# Fitting a minibinder to an ArsR family regulator

How does a small protein grip a surface that mixes oily side chains with charged ones? Nonpolar groups favor burial, while charges that lose their water need a partner in exchange. This site, on an ArsR family transcriptional regulator from Dermacoccus, presents both kinds to a 71-residue helical minibinder.

Target sequence: MQPSTRPLIERLAAALFHQARAQMALALMDGRYWTVNELAQVVGLARSSASEHVDRLHAAGLIRERRQGRHRYVKLNGPETAELIEHMGALAGEHAPAPARPASGQPPPDGPNVLSTLRG

Starting binder: SDELQAENEGALLAGIDAVFRLRREGRADEAIREALERSREILRRHGAEHEYEEQKAFVLVVLRFVRALPQ

Co-folded model of the target and the binder:
């Protein structure tokens, strides 16, 4: 195991030590940008509560953010984070189904959306 | 409370450390059991033991993931 992986595991574990943030991280595994409003709908939170959780994920370095118009778009911050969550999800993938993306209507700010076909 | 959350996060990090150390000796499951016991005790001291089953589920995901990492 690489020595740099342990600090990432520790940041990821602490930041995901909340059901809503864990569900947000699973949604972000599709590798594309989501709006904060879409994440709020998927995890069943008010937008302000979801925004606070997104701030926690961002402060921990697990997501990156871009604003476009009135929307905050977020995605996982790099392939190492995604790889660790994928391995954790494989061990725990039976505890909850993958959330379906609501149809928010706004295009992502960067590049093509590889998993835009998910519907709620 | 903020104090409960900080204690829970600290215990999770200590559990991660214990699994990394004890899995080298084939004793990761012992480390996991002890981490779950500590998690429950923290919740009980804060009057929050009713949260244990949900918290246990997350702690197990993390610690089993650490147990399964390549050495």
């Amino acid at each position: 195991m690489q020595p740099s992986t342990r600090p990432l595991i520790e940041r990821l574990a602490a930041a995901l030590f909340h059901q809503a943030r864990a569900q947000m991280a699973l949604a972000l595994m599709d590798g594309r940008y989501w709006t904060v409003n879409e994440l709020a709908q998927v995890v069943g939170l008010a937008r302000s509560s979801a925004s606070e959780h997104v701030d926690r994920l961002h402060a921990a370095g697990l997501i990156r953010e871009r604003r476009q118009g009135r929307h905050r778009y977020v995605k996982l911050n790099g392939p190492e984070t995604a790889e660790l969550i994928e391995h954790m999800g494989a061990l725990a993938g039976e505890h909850a189904p993958a959330p379906a993306r609501p149809a928010s209507g706004q295009p992502p700010p960067d590049g093509p959306n590889v998993l835009s076909t998910l519907r709620g | 409370s903020d104090e409960l959350q900080a204690e829970n996060e600290g215990a999770l990090l200590a559990g991660i450390d214990a699994v990394f150390r004890l899995r080298r000796e084939g004793r990761a499951d012992e480390a996991i059991r002890e981490a779950l016991e500590r998690s429950r005790e923290i919740l009980r001291r804060h009057g929050a033991e009713h949260e244990y089953e949900e918290q246990k589920a997350f702690v197990l995901v993390v610690l089993r993931f650490v147990r399964a990492l390549p050495q």

All structures here are models, and every effect on binding is a computed estimate that no experiment has tested. Each candidate is made from, and compared with, the best design so far, called the reference. Mutations are always in the binder.

## I to L at position 16, D to A at position 17

Problem: What follows from changing these neighbors in helix 1, I to L at position 16 and D to A at position 17?

Solution: The modelled interaction gets much weaker, and the binder cannot be placed reliably. In the reference, I16 grazes target A13 and D17 forms a salt bridge with target R6. Alanine cannot supply that charge, a plausible cause, though the two mutations are not separated.

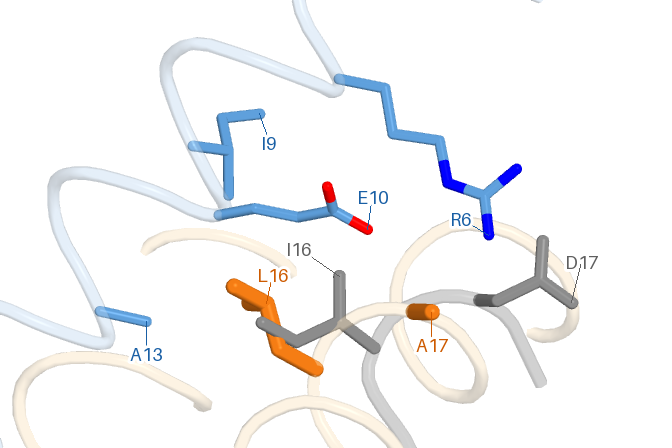
I to L at position 16 and D to A at position 17 near target R6, I9, E10 and A13, with old side chains gray, new ones orange and target residues blue. Dashes in these pictures mark polar contacts in a single prediction; the description keeps to bonds found in a majority of the models.

## Q to D at position 55

Problem: How does helix 3 respond to Q to D at position 55?

Solution: The predicted effect is strongly positive, and this candidate becomes the reference. Both glutamine and the shorter, negatively charged aspartate lie against target F17. No new partner appears, so the contacts leave the gain unexplained.

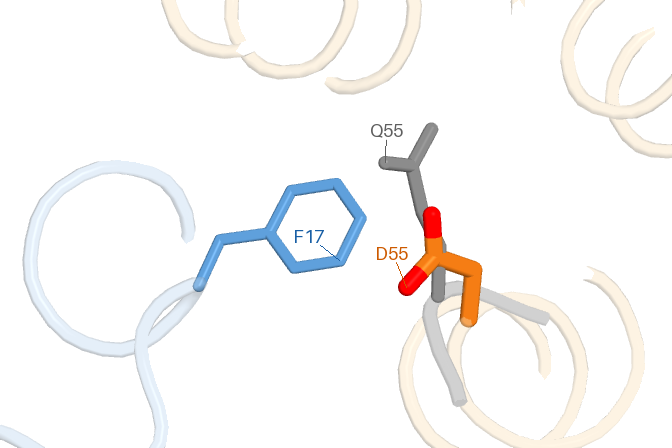
Q to D at position 55 beside target F17.

## N to L at position 8

Problem: What does N to L at position 8 do in helix 1?

Solution: It makes the modelled interaction far weaker, with no dependable binding arrangement. N8 rests against target F17, and leucine might seem a natural partner for that ring. Perhaps its bulkier end fits poorly, or the polar amide matters.

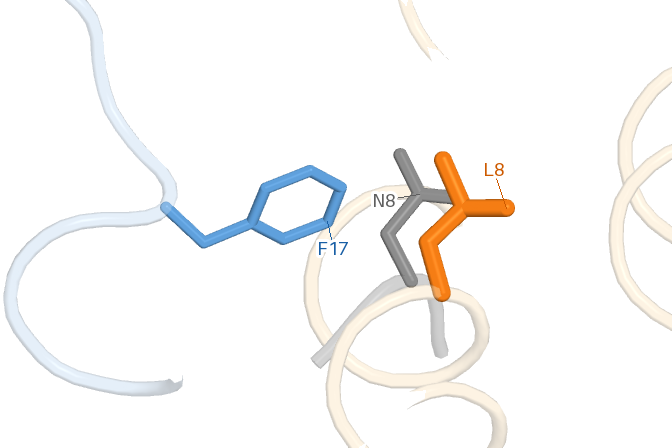
N to L at position 8 beside target F17.

## R to E at position 33, S to I at position 39

Problem: In helix 2, what comes of R to E at position 33 with S to I at position 39?

Solution: The modelled interaction gets stronger, and both mutations enter the reference. Position 33 has no lasting target contact in either form. S39 has none either, but I39 reaches target F17. Extra nonpolar cover for the ring may help, although the charge reversal could also contribute.

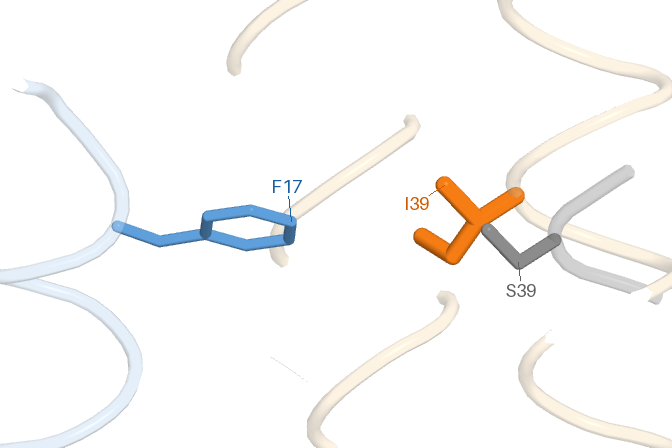
S to I at position 39 beside target F17.

## F to S at position 58

Problem: What happens with F to S at position 58, in helix 3?

Solution: The predicted effect is sharply negative, and the binder's placement becomes uncertain. F58 spans target A13, L16 and F17. Small, polar serine probably leaves much of this oily patch uncovered.

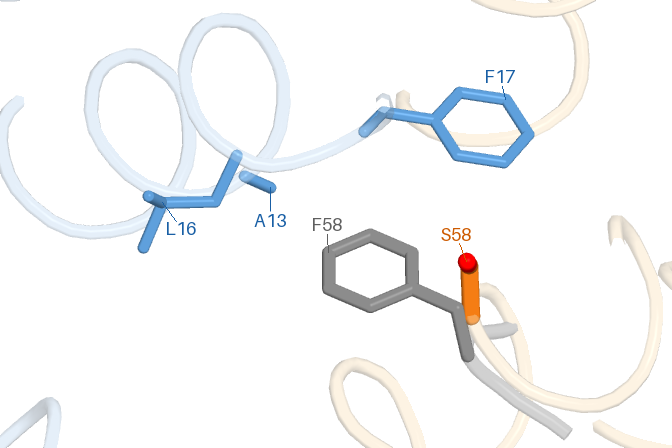
F to S at position 58 with target A13, L16 and F17.

## V to I at position 59, F to A at position 65

Problem: How does V to I at position 59 fare alongside F to A at position 65, both in helix 3?

Solution: Together they greatly weaken the modelled interaction. Position 59 still meets target F17. Whereas F65 touches target I9, L84, H87, M88 and L91, A65 retains only M88. Emptying that pocket is the likelier cause, though neither mutation is tried alone.

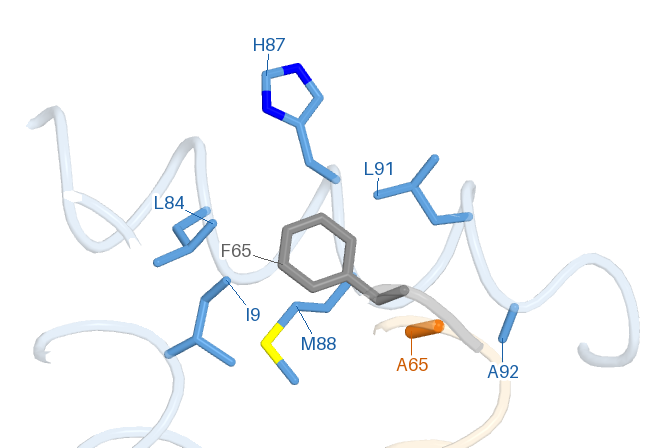
F to A at position 65 among target I9, L84, H87, M88, L91 and A92.

## R to L at position 23

Problem: What is the effect of R to L at position 23, in helix 1?

Solution: The predicted effect is heavily negative, and no trustworthy complex emerges. Binder R23 makes no persistent contact with the target, so the contacts offer no explanation.

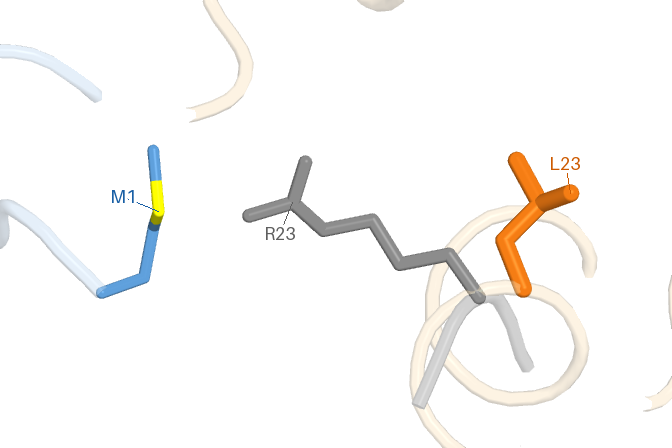
R to L at position 23, overlaid on the reference pose near target M1.

## Q to R at position 5, F to L at position 65

Problem: What results from Q to R at position 5, in helix 1, and F to L at position 65, in helix 3?

Solution: The predicted effect is positive, and the pair carries forward in a new reference. Q5 only brushes target F17, H18 and R21, whereas R5 settles against H18. L65 keeps all the target partners of F65, suggesting that this pocket accepts a sizeable nonpolar group without needing a ring. Binder L69 also gains contact with target I9, while binder E9 loses a salt bridge to target R21. Neither mutation can take sole credit.

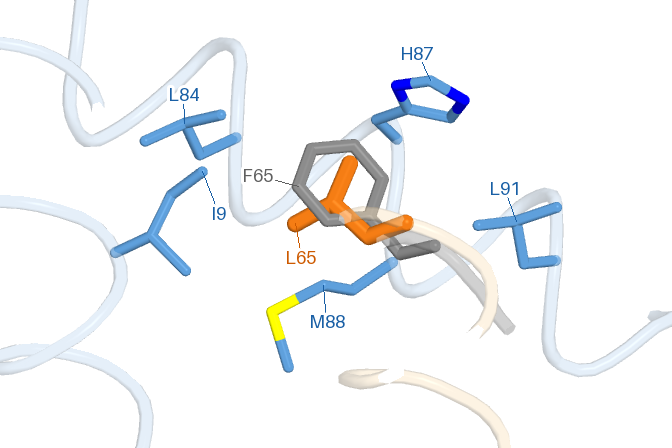
F to L at position 65 among target I9, L84, H87, M88 and L91.

## L to F at position 12, F to L at position 58

Problem: What if helix 1 takes L to F at position 12 while helix 3 takes F to L at position 58?

Solution: The modelled interaction becomes far weaker, leaving the pose unresolved. In the reference, L12 contacts target A13 and F17, and F58 covers both of those plus L16 and M88. The swap preserves composition, so where the bulk sits probably matters.

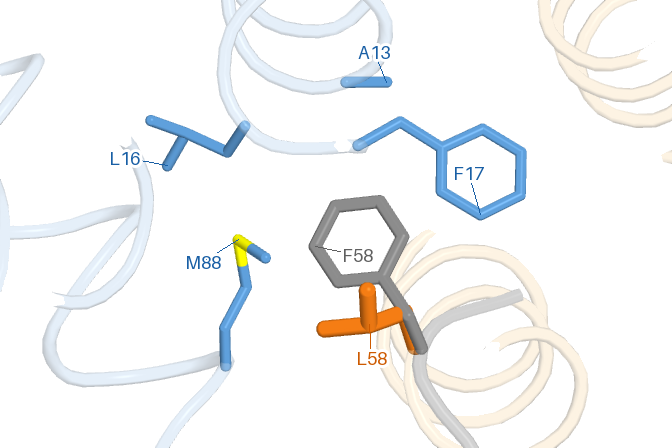
F to L at position 58, overlaid on the reference pose with target A13, L16, F17 and M88.

## D to V at position 17

Problem: How does the binder fare with D to V at position 17, in helix 1?

Solution: The predicted effect is large and negative, with no reliable placement on the target. Valine cannot replace the salt bridge from D17 to target R6, and it is less comfortable in a helix than many residues. Since the earlier alanine candidate also fares poorly, the missing charge is the simplest shared explanation.

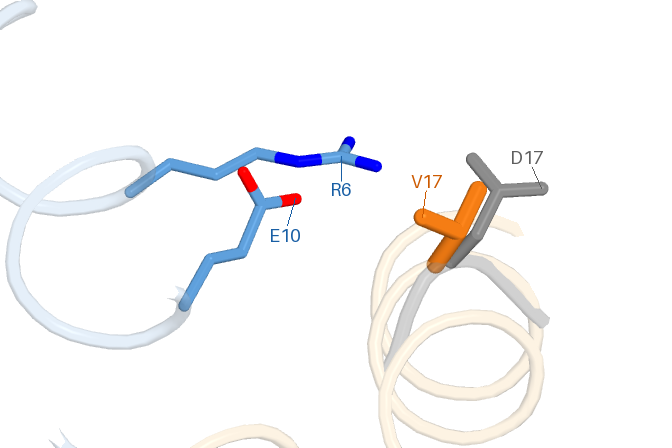
D to V at position 17, overlaid on the reference pose near target R6 and E10.

## V to T at position 61, R to F at position 64

Problem: In helix 3, what follows from V to T at position 61 and R to F at position 64?

Solution: The modelled interaction gets much weaker. V61 touches target M88, L91 and A92; T61 keeps only M88 of these and hydrogen-bonds to target H95. R64 skims target L91, while F64 leans on H95. The new contacts apparently fail to repay the lost nonpolar fit.

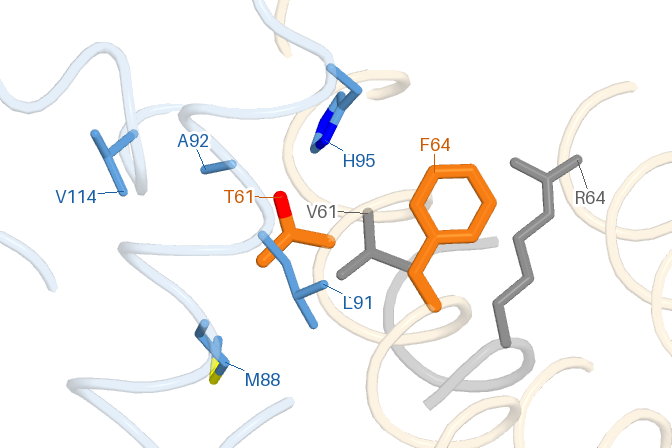
V to T at position 61 and R to F at position 64 with target M88, L91, A92, H95 and V114.

## E to W at position 9, I to Q at position 39

Problem: What comes of E to W at position 9, in helix 1, with I to Q at position 39, in helix 2?

Solution: A strongly negative predicted effect follows, and the binding arrangement is unclear. E9 lies against target A14 and pairs with target R56, while I39 contacts target F17. Bulky tryptophan removes the charge and glutamine makes the ring's neighbor polar; either could be costly.

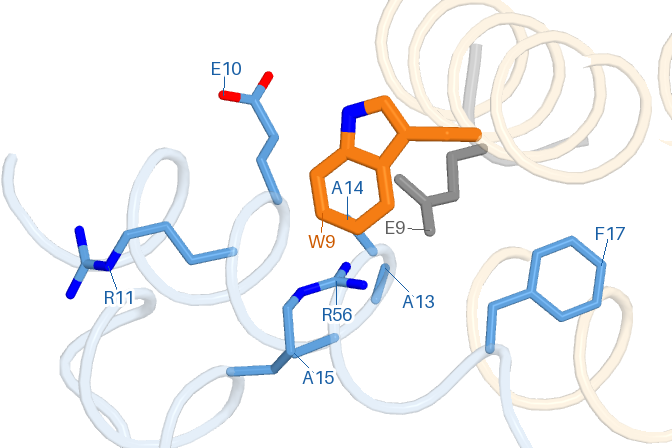
E to W at position 9, overlaid on the reference pose near target residues including A14, F17 and R56.

## E to D at position 9, L to E at position 69

Problem: How do E to D at position 9, in helix 1, and L to E at position 69, in the terminal loop, work together?

Solution: They leave the modelled interaction far weaker and the pose in doubt. Aspartate keeps the charge of E9 but may be too short to reach target R56. Glutamate brings a charge to where L69 meets the nonpolar target residues M1 and I9. Their separate effects are unknown.

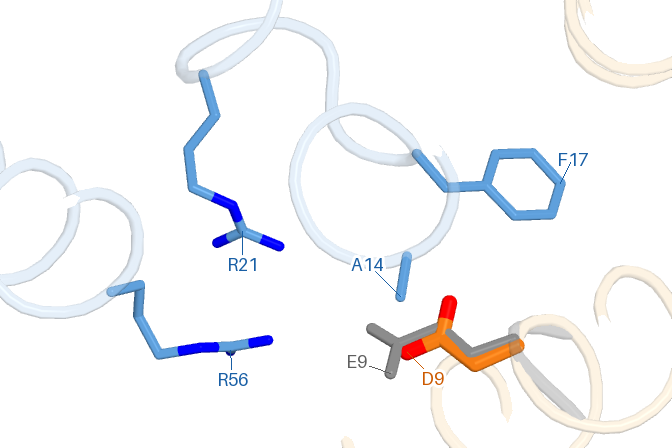
E to D at position 9, overlaid on the reference pose near target A14, F17, R21 and R56.

## E to L at position 54

Problem: What does E to L at position 54 do in helix 3?

Solution: Its predicted effect is very negative, and the model finds no convincing placement. E54 makes only glancing contact with target Q19, too little to account for so large a loss.

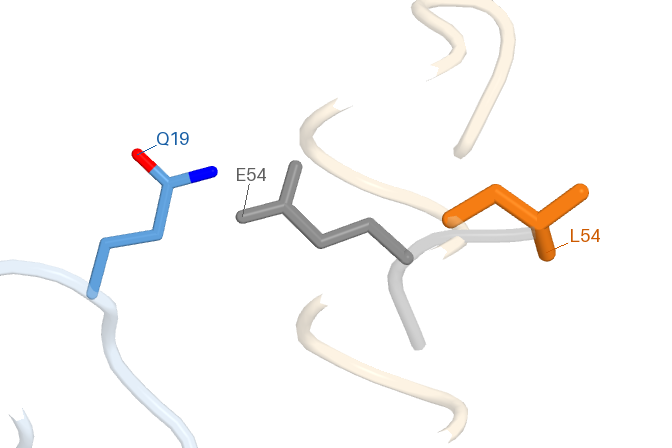
E to L at position 54, overlaid on the reference pose beside target Q19.

## A to Y at position 6, R to A at position 67

Problem: What happens with A to Y at position 6, in helix 1, and R to A at position 67, in helix 3?

Solution: The modelled interaction turns much weaker. Neither position holds a target contact before or after, yet binder L65 loses touch with target L84. An indirect shift is possible, but the cause remains unclear.

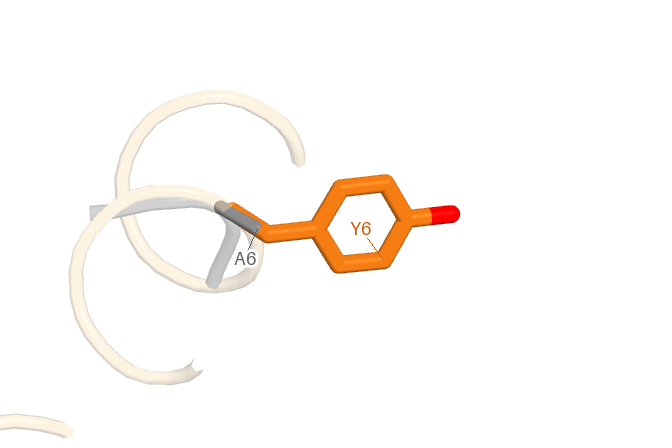
A to Y at position 6, with no target residue near enough to draw.

## R to K at position 5, L to T at position 69

Problem: What results from R to K at position 5, in helix 1, and L to T at position 69, in the terminal loop?

Solution: The predicted effect is strongly negative. K5 loses the contact R5 makes with target H18, and T69 only grazes target I9 where L69 meets both M1 and I9. Binder R64 gains target L91, but binder E9 loses target A14 and binder I39 loses target F17. The interface seems to loosen at several points.

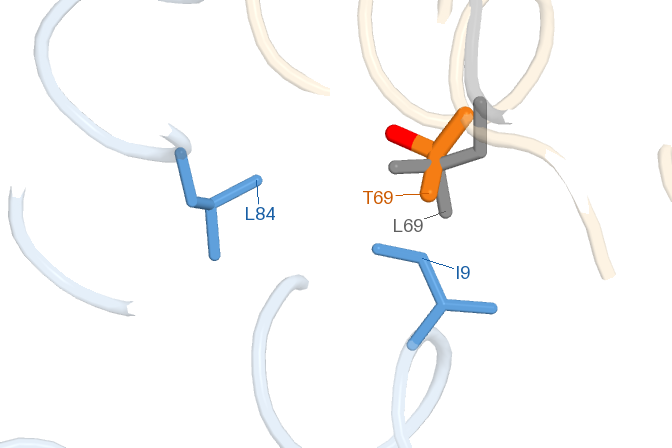
L to T at position 69 near target I9 and L84, with the old binder overlaid on the new pose.

## N to M at position 8, V to F at position 59

Problem: How does N to M at position 8, in helix 1, combine with V to F at position 59, in helix 3?

Solution: The modelled interaction gets weaker. Both larger side chains still touch target F17, but binder L12 and I39 lose that ring, and binder E9 loses target A14. Crowding is a plausible reading, consistent with the earlier enlargements at both positions.

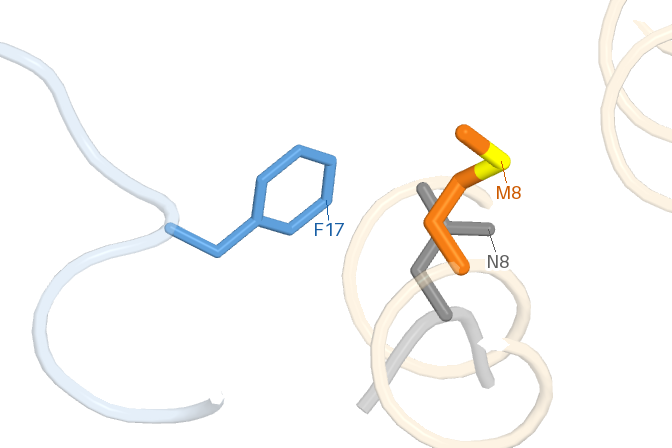
N to M at position 8 beside target F17.

## The final design

The best design is the candidate that introduces R5 and L65, and it also carries E33, I39 and D55. Its modelled interaction is much stronger than that of the starting binder, and its interface is predicted with confidence.

Final binder: SDELRAENEGALLAGIDAVFRLRREGRADEAIEEALERIREILRRHGAEHEYEEDKAFVLVVLRLVRALPQ

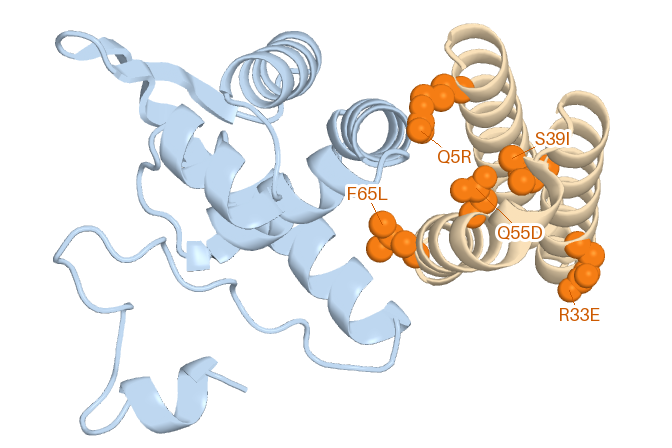
The final complex, with the target pale blue, the binder pale orange and side chains that differ from the start as orange spheres.

## What this target wants from a binder

The predictions favor a close fit around target F17, supplied by binder N8, L12, I39, D55, F58 and V59. They favor an aromatic ring at 58, aspartate over glutamine at 55, and modest size at 8 and 59.

On the adjoining nonpolar surface, the favored design sets V61 against target M88, L91 and A92, leucine at 65 in the pocket between target I9 and residues L84 to L91, and L69 against target M1 and I9. It also keeps two acidic anchors, binder D17 for target R6 and binder E9 for target R56, with binder R5 beside target H18.

The predictions disfavor removing or shortening those acids, shrinking 58, cutting 65 to alanine, and making 39, 61 or 69 polar, although much of this evidence comes from paired mutations. They also disfavor leucine at 8, 23 and 54, so added hydrophobicity is no general route to stronger predicted binding.